Biochemist: A lone tryptophan sits among the charged side chains of a mostly helical patch on our target, the alpha-pyrone synthesis polyketide synthase-like Pks11 from Actinomycetes. The binder is an antibody Fv.

Target: MAVLGTRSRLYPDSARLMGWDVRETGLRIVLGADVPDLVEANVRADVDEFLAGHEMVRGDVAFWVAHPGGPKVLEALQSSLDVDREALRLTWNSLERVGNLSSASVLHVLADTLRERPPAAGSRGVLLAMGPGFCLECVLLEAR

Starting design: VH: QVQLQESGPGLVKPSQTLSLTCSFSGFSLDKHGLAVGWIRQPSGKGLEWLAYIDKDGDTYYNPSLKSRLTISKDTSKNQVSLKITSVTAADTAVYFCARKKFERFDYWGQGTLVTVSS VL: DIQMTQSTSSLSASVGDRVTITCRASQRIGDVLAWYQQKPGKAVKLLIYYAEELQSGVPSRFSGSGSGTDYTLTISSLQQEDFATYFCQQGYDRTVTFGQGTKLEIK

A model of the two together, with the target as the first chain:
Amino acid sequence: MAVLGTRSRLYPDSARLMGWDVRETGLRIVLGADVPDLVEANVRADVDEFLAGHEMVRGDVAFWVAHPGGPKVLEALQSSLDVDREALRLTWNSLERVGNLSSASVLHVLADTLRERPPAAGSRGVLLAMGPGFCLECVLLEAR
Amino acid sequence: QVQLQESGPGLVKPSQTLSLTCSFSGFSLDKHGLAVGWIRQPSGKGLEWLAYIDKDGDTYYNPSLKSRLTISKDTSKNQVSLKITSVTAADTAVYFCARKKFERFDYWGQGTLVTVSS
Amino acid sequence: DIQMTQSTSSLSASVGDRVTITCRASQRIGDVLAWYQQKPGKAVKLLIYYAEELQSGVPSRFSGSGSGTDYTLTISSLQQEDFATYFCQQGYDRTVTFGQGTKLEIK
């Protein structure tokens, strides 16, 4: 798996949208109620611009590795990116199994992808991570 | 605000085709994850899903009824229509249209009664 | 063809009671389960989706739980307006199946 490029987008006045809840089972990321709306408003344009910088369109993306940020966030990603639930199956499975553990949760989804749905050599995918700030991280991947 | 309204014939004779129209407002069928569907309920019985259609015109049908059902849309009029062929008394029910948002029906019409009787 | 079973067709309770309604799927449905409330003369109302997500505008006394094949709707303190029929629904495989309903009646 090779990284072909990355892009970060920081959304102004959004730092309060990610926090932590301390529970008996450990730390849990708490996403603000406005995160799905911010995704709906911004993510399509940001991803399309990222892909255009690599001479790609969303239709060229063979696999998606997305942060399991909750059902409302995943729905906002599907709506924005025009992808069905099957395209995000492993993200949905990770959310159901372990929840939203941290900004590193997307690496668990990447591991699941490599194990359960290894992409064809030469195919390209996009990893989407979310972090404090609030920010979106886009990573272009190529299977080897 | 999202609203859906069913219209239909009220009374249909056996063996004829039942035609229903859902007129909706407060949203357009133009976003991924949105569809409009039909659900029916015979008197005193449970809910039975019939069909839904999405923004791309992809149609999905209850497998047990698929051979008798046709769902279509007119996006310019914000309307979705359902036809049921070869009706019998078993098709007597209240018919609902509802907006499907991903896997759930978040807004429903009030329903329209259709009676199949000689 | 996923079957949804609500084993209790009718349940009696008093205002203030904690009420649970159960729903069982014939296979795992990935938490793709919704709960609906139906009252005579009213439009059907979505309460819960994805097993535990509360629909906007629904009172917090409603909650959903469960996973795999077994799901529960809970009303923590029953109110007069909560006497209705409740349906579960799966949407896992692009088809839609409802449970047969549970009628919640005044004791």

How should I read the variants?

Structural biologist: All the structures and binding outcomes are computational estimates, and none has been measured. Numbering runs sequentially along each chain, not by an antibody scheme. I call antibody residues heavy or light; the others are the target's.

Biochemist: What does light Gly30→Phe do?

Structural biologist: This CDR-L1 glycine only grazes target Arg85 and Glu96. The variant scores below the starting design, which remains the baseline. No reliable pose emerges, so contacts cannot explain why.

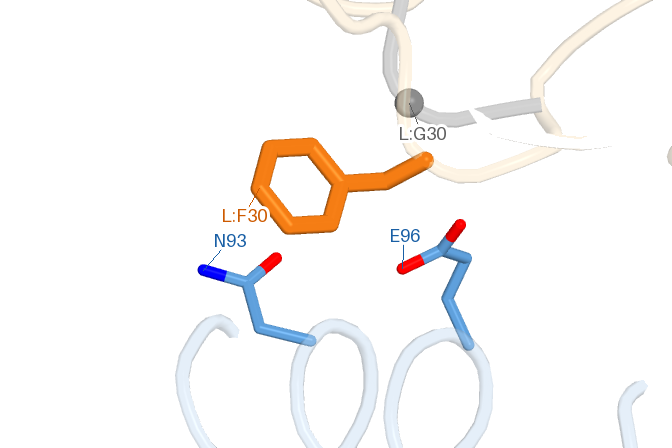
Light Gly30→Phe near target Asn93 and Glu96, with the old residue gray, the new one orange and the target blue. These views use one predicted model apiece and draw its polar contacts as dashes; the text follows the consensus of the predictions, so the two can differ.

Biochemist: And light Gly30→Val?

Structural biologist: Replacing the same glycine, valine is predicted to improve binding, and it enters the baseline. It rests against target Leu95 and Glu96, and the pose shifts. Among other changes, heavy Glu103 gains a salt bridge to Arg85, while heavy Lys55 loses one to Asp82. The benefit may come from local packing, the new pose or both.

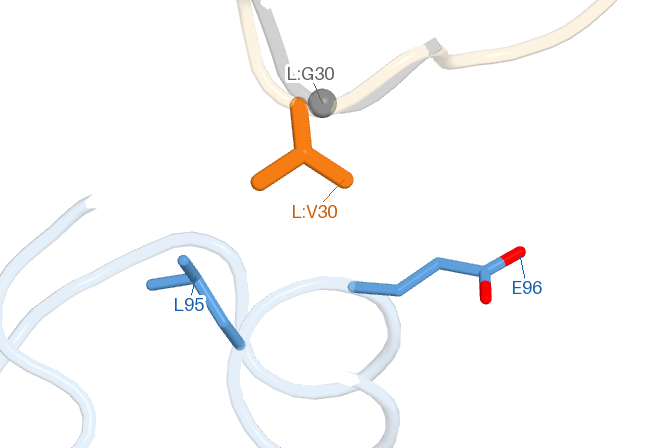
Light Gly30→Val near target Leu95 and Glu96, with the old binder overlaid on the new pose.

Biochemist: What about light Val30→Leu?

Structural biologist: That exchanges the valine lying against Leu95 and Glu96. Predicted binding is much weaker, and the pose is uncertain. Taken with phenylalanine, this suggests room for a compact side chain but little more.

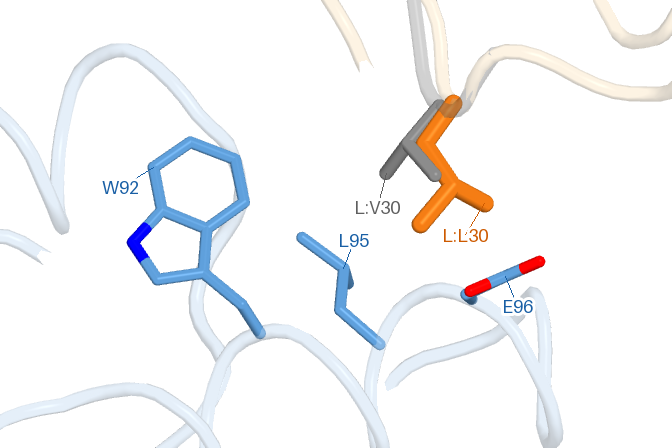
Light Val30→Leu near target Trp92, Leu95 and Glu96, with the variant overlaid on the earlier pose.

Biochemist: How does light Arg28→Trp fare?

Structural biologist: This CDR-L1 arginine makes only marginal contact with target Glu96. The predicted effect is strongly negative. The variant cannot be placed with confidence, so I can only suspect that a positive charge suits this acidic neighbor better than a bulky ring.

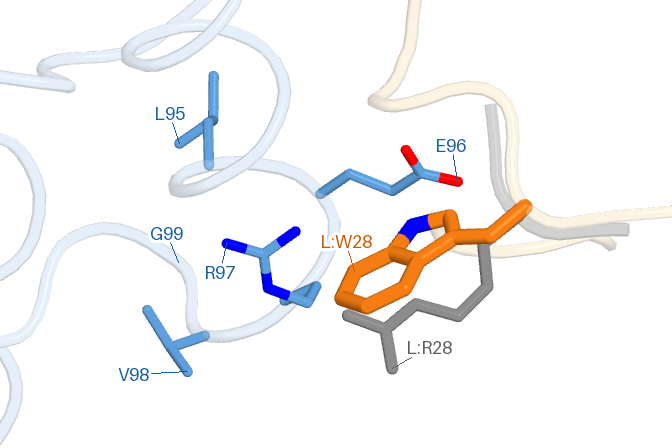
Light Arg28→Trp beside the target stretch from Leu95 to Gly99.

Biochemist: What happens with light Asp31→Phe?

Structural biologist: The aspartate, also in CDR-L1, just brushes target Pro71. This variant scores far above the baseline and replaces it. The ring lies against Leu95 and Glu96, and Glu96 gains a salt bridge with light Arg28 and a backbone hydrogen bond from light Gly68. Light Tyr50 picks up Trp92, though light Val30 leaves Leu95 and some contacts with Lys72 disappear. Covering nonpolar surface and removing an acid near Glu96 probably both contribute.

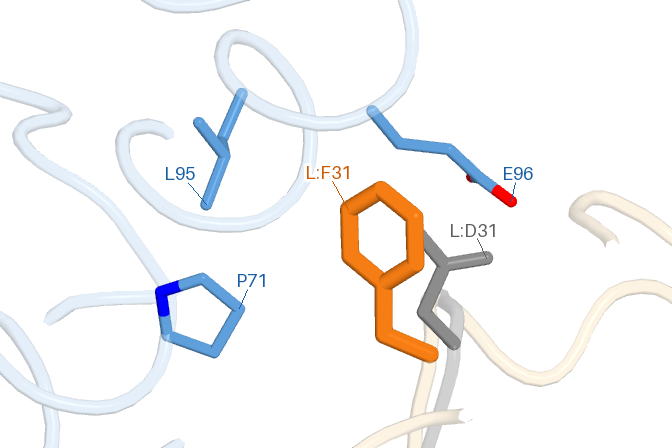
Light Asp31→Phe near target Pro71, Leu95 and Glu96, with the old binder overlaid on the new pose.

Biochemist: And light Arg94→Lys, in CDR-L3?

Structural biologist: The arginine forms a salt bridge with target Asp84. Predicted binding is about the same, so arginine stays. Lysine finds no stable partner, and light Tyr92 loses its hydrogen bond to Arg89. New hydrogen bonds, from heavy His32 to Asp84 and the light Val30 backbone to Arg85, may compensate.

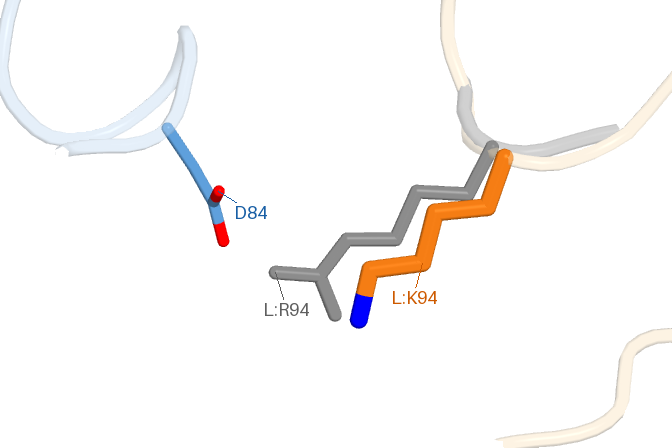
Light Arg94→Lys beside target Asp84.

Biochemist: What does light Tyr49→Glu do?

Structural biologist: This framework tyrosine hardly reaches target Lys72. The mutation is predicted to impair binding severely, even though glutamate makes a salt bridge with that lysine. Lys72 also ends up near the like charge of heavy Arg104. That repulsion, or the loss of the ring, may outweigh the new pairing.

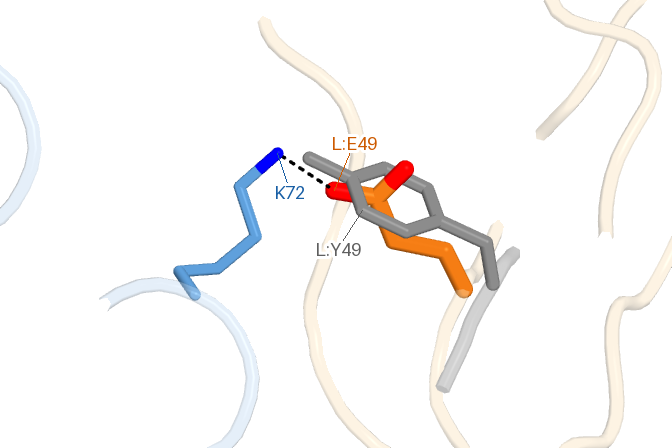
Light Tyr49→Glu beside target Lys72.

Biochemist: How about light Phe31→Lys?

Structural biologist: The phenylalanine covers target Leu95 and Glu96. Lysine scores far below the baseline, with no dependable pose. A charge complementary to Glu96 apparently cannot substitute for the ring's packing.

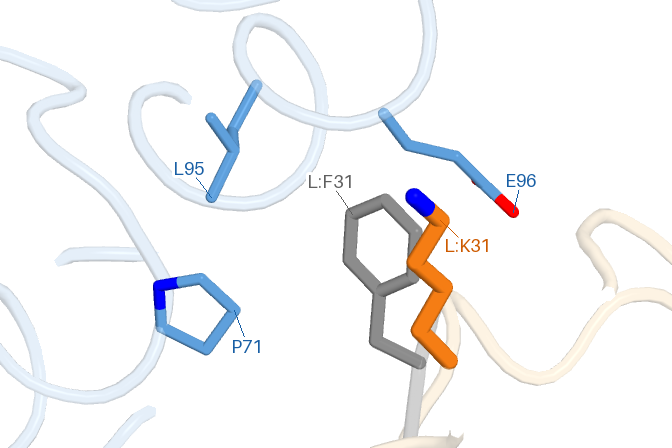
Light Phe31→Lys near target Pro71, Leu95 and Glu96, with the variant overlaid on the earlier pose.

Biochemist: And light Glu53→Asp?

Structural biologist: This CDR-L2 glutamate leans on target Lys72. The predicted effect is neutral, and the baseline stands. The shorter acid keeps that contact, which may be why. Light Phe31 also reaches Pro71 and light Tyr49 reaches Lys72, without evident benefit.

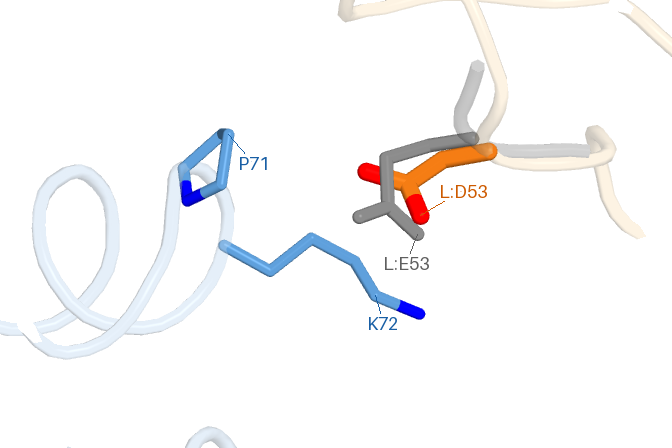
Light Glu53→Asp near target Pro71 and Lys72.

Biochemist: In CDR-H3, what does heavy Phe102→Ile do?

Structural biologist: The ring spans target Glu75, Gln78 and Ser79 along a helix. With isoleucine, predicted binding is far weaker. Only the Glu75 contact survives, suggesting that hydrophobicity is insufficient without the ring's reach and flat face.

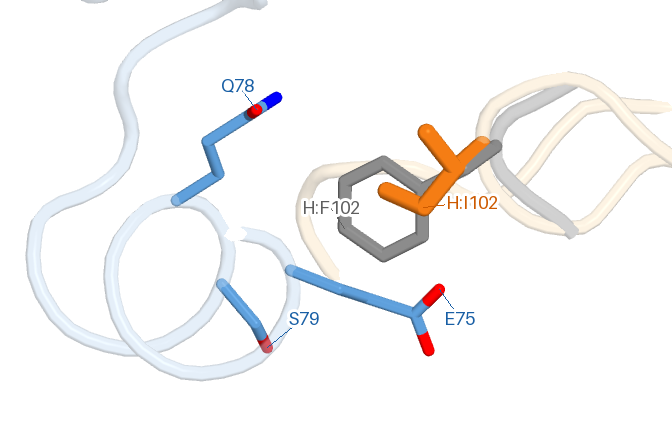
Heavy Phe102→Ile near target Glu75, Gln78 and Ser79.

Biochemist: What about light Val32→Ser?

Structural biologist: This CDR-L1 valine sits against target Arg85. The predicted effect is positive, and serine joins the baseline. It scarcely contacts Arg85 itself, but the light Val30 backbone now hydrogen bonds to that arginine, and light Phe31 meets Pro71. A smaller residue may let its neighbors settle closer.

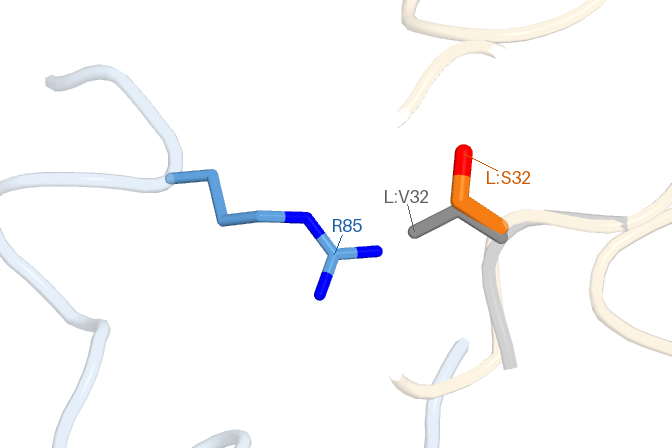
Light Val32→Ser beside target Arg85.

Biochemist: How does heavy His32→Tyr compare?

Structural biologist: This CDR-H1 histidine rests on target loop residues Asp82 and Val83, hydrogen bonding to the Val83 backbone. The variant scores about level with the baseline and is not kept. Tyrosine preserves those interactions and adds Gln78 packing and a bond to the Asp84 backbone. The contacts do not explain why the additions bring no gain.

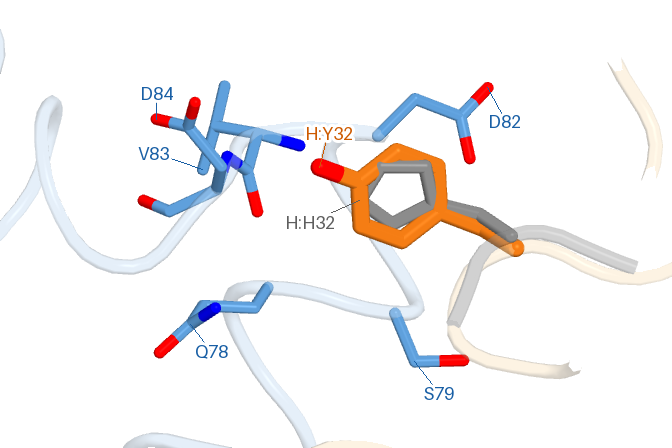
Heavy His32→Tyr near target Gln78, Asp82, Val83 and Asp84.

Biochemist: And light Glu53→Asp on the present baseline?

Structural biologist: Glutamate still lies against target Lys72. Predicted binding is again essentially unchanged, so glutamate remains. Aspartate holds the contact and light Tyr49 joins it at Lys72, so either acid seems adequate.

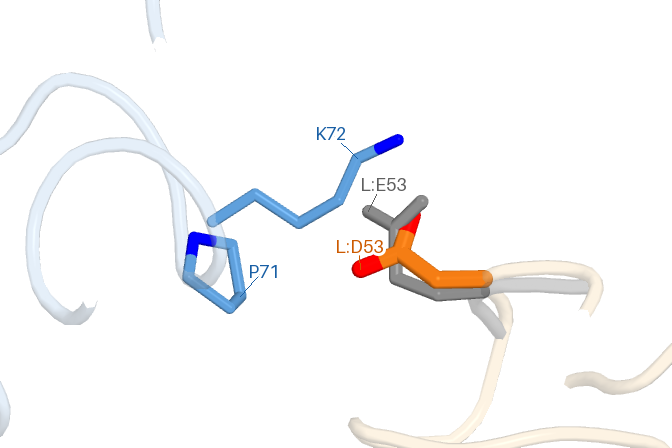
Light Glu53→Asp beside target Pro71 and Lys72.

Biochemist: What happens with light Ser32→Asn?

Structural biologist: Serine only skims target Arg85. This mutation is predicted to impair binding. Asparagine gets no better hold on the arginine, and light Tyr92 loses its packing there, perhaps because the larger residue disturbs their arrangement.

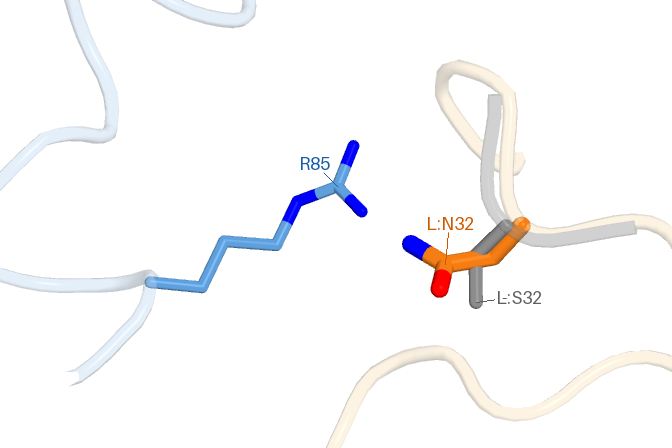
Light Ser32→Asn beside target Arg85.

Biochemist: And light Tyr50→Pro?

Structural biologist: This CDR-L2 tyrosine contacts target Pro71, Glu75 and Trp92, with a hydrogen bond to Glu75. Proline scores far below the baseline. It retains only Pro71, although light Tyr49 takes over bonding to Glu75. Lost ring packing is a likely cause, and proline may also strain the loop.

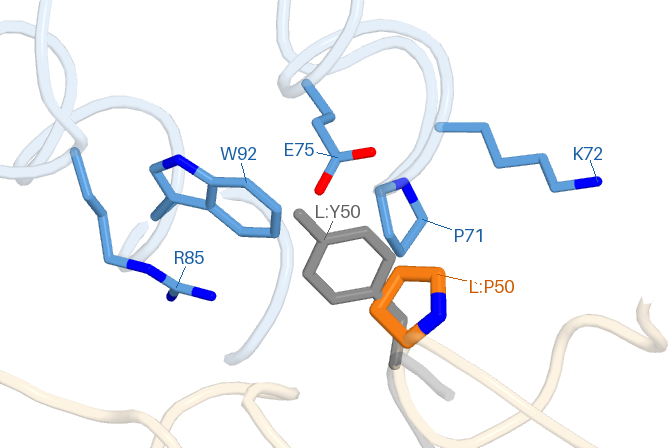
Light Tyr50→Pro near target Pro71, Glu75 and Trp92.

Biochemist: What does heavy Phe102→Lys do?

Structural biologist: It replaces the ring lying across target Glu75, Gln78 and Ser79. Predicted binding is weaker. Lysine touches Glu75 and hydrogen bonds to Ser79 but, like isoleucine, misses Gln78. Broad coverage of this helix seems to matter.

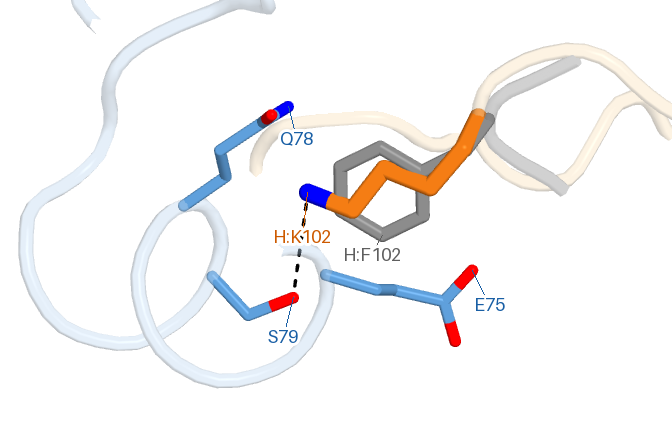
Heavy Phe102→Lys near target Glu75, Gln78 and Ser79.

Biochemist: How about light Ser32→Trp?

Structural biologist: The serine has just its faint contact with target Arg85. The predicted effect is sharply negative. Tryptophan presses against Arg85 and Trp92 and hydrogen bonds to Glu96, with further gains nearby. But light Arg28 loses its Glu96 salt bridge, light Val30 its Arg85 bond, and heavy Phe102 its Ser79 contact. The bulk probably displaces better interactions than it creates.

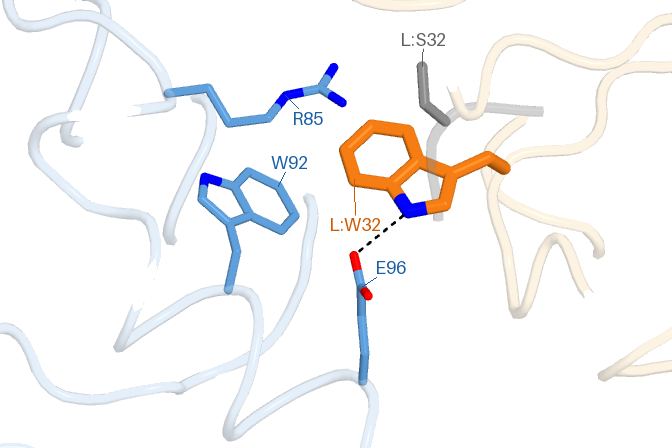
Light Ser32→Trp near target Arg85, Trp92 and Glu96.

Biochemist: Which design ranks highest overall?

Structural biologist: The one carrying light Gly30→Val + Asp31→Phe + Val32→Ser. Its predicted binding is much stronger than the starting design's, and its interface is confidently modelled.

Final design: VH: QVQLQESGPGLVKPSQTLSLTCSFSGFSLDKHGLAVGWIRQPSGKGLEWLAYIDKDGDTYYNPSLKSRLTISKDTSKNQVSLKITSVTAADTAVYFCARKKFERFDYWGQGTLVTVSS VL: DIQMTQSTSSLSASVGDRVTITCRASQRIVFSLAWYQQKPGKAVKLLIYYAEELQSGVPSRFSGSGSGTDYTLTISSLQQEDFATYFCQQGYDRTVTFGQGTKLEIK

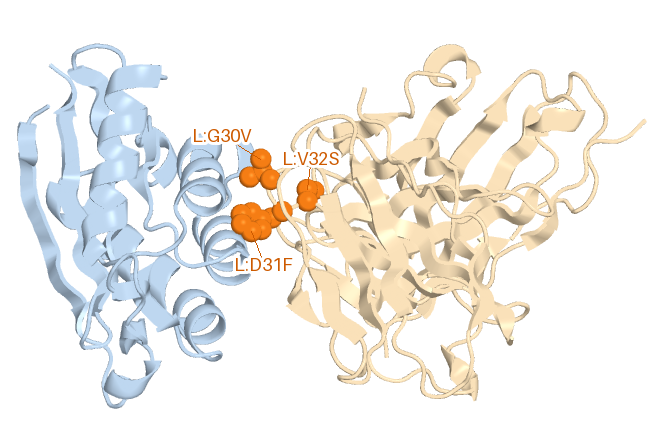
The final complex, with the target pale blue, the binder pale orange and the side chains that differ from the start as orange spheres.

Biochemist: So what does this target want from a binder?

Structural biologist: The predictions favor aromatic rings laid over its helices: light Phe31 on Pro71, Trp92, Leu95 and Glu96, light Tyr50 on Pro71, Glu75 and Trp92, and heavy Phe102 on Glu75, Gln78 and Ser79. On either side of light Phe31, they favor small residues, valine at light 30 and serine at light 32.

Salt bridges surround this core, pairing light Arg28 with Glu96, heavy Glu103 with Arg85, and heavy Arg104 with Glu75, though no variant tests those heavy residues. There is latitude for arginine or lysine at light 94, either acid at light 53, and histidine or tyrosine at heavy 32.

The predictions argue against larger residues at light 30 and 32, tryptophan at light 28, glutamate at light 49, and giving up any of the core rings. Added contacts alone are a poor guide, because a side chain can gain partners while costing its neighbors theirs.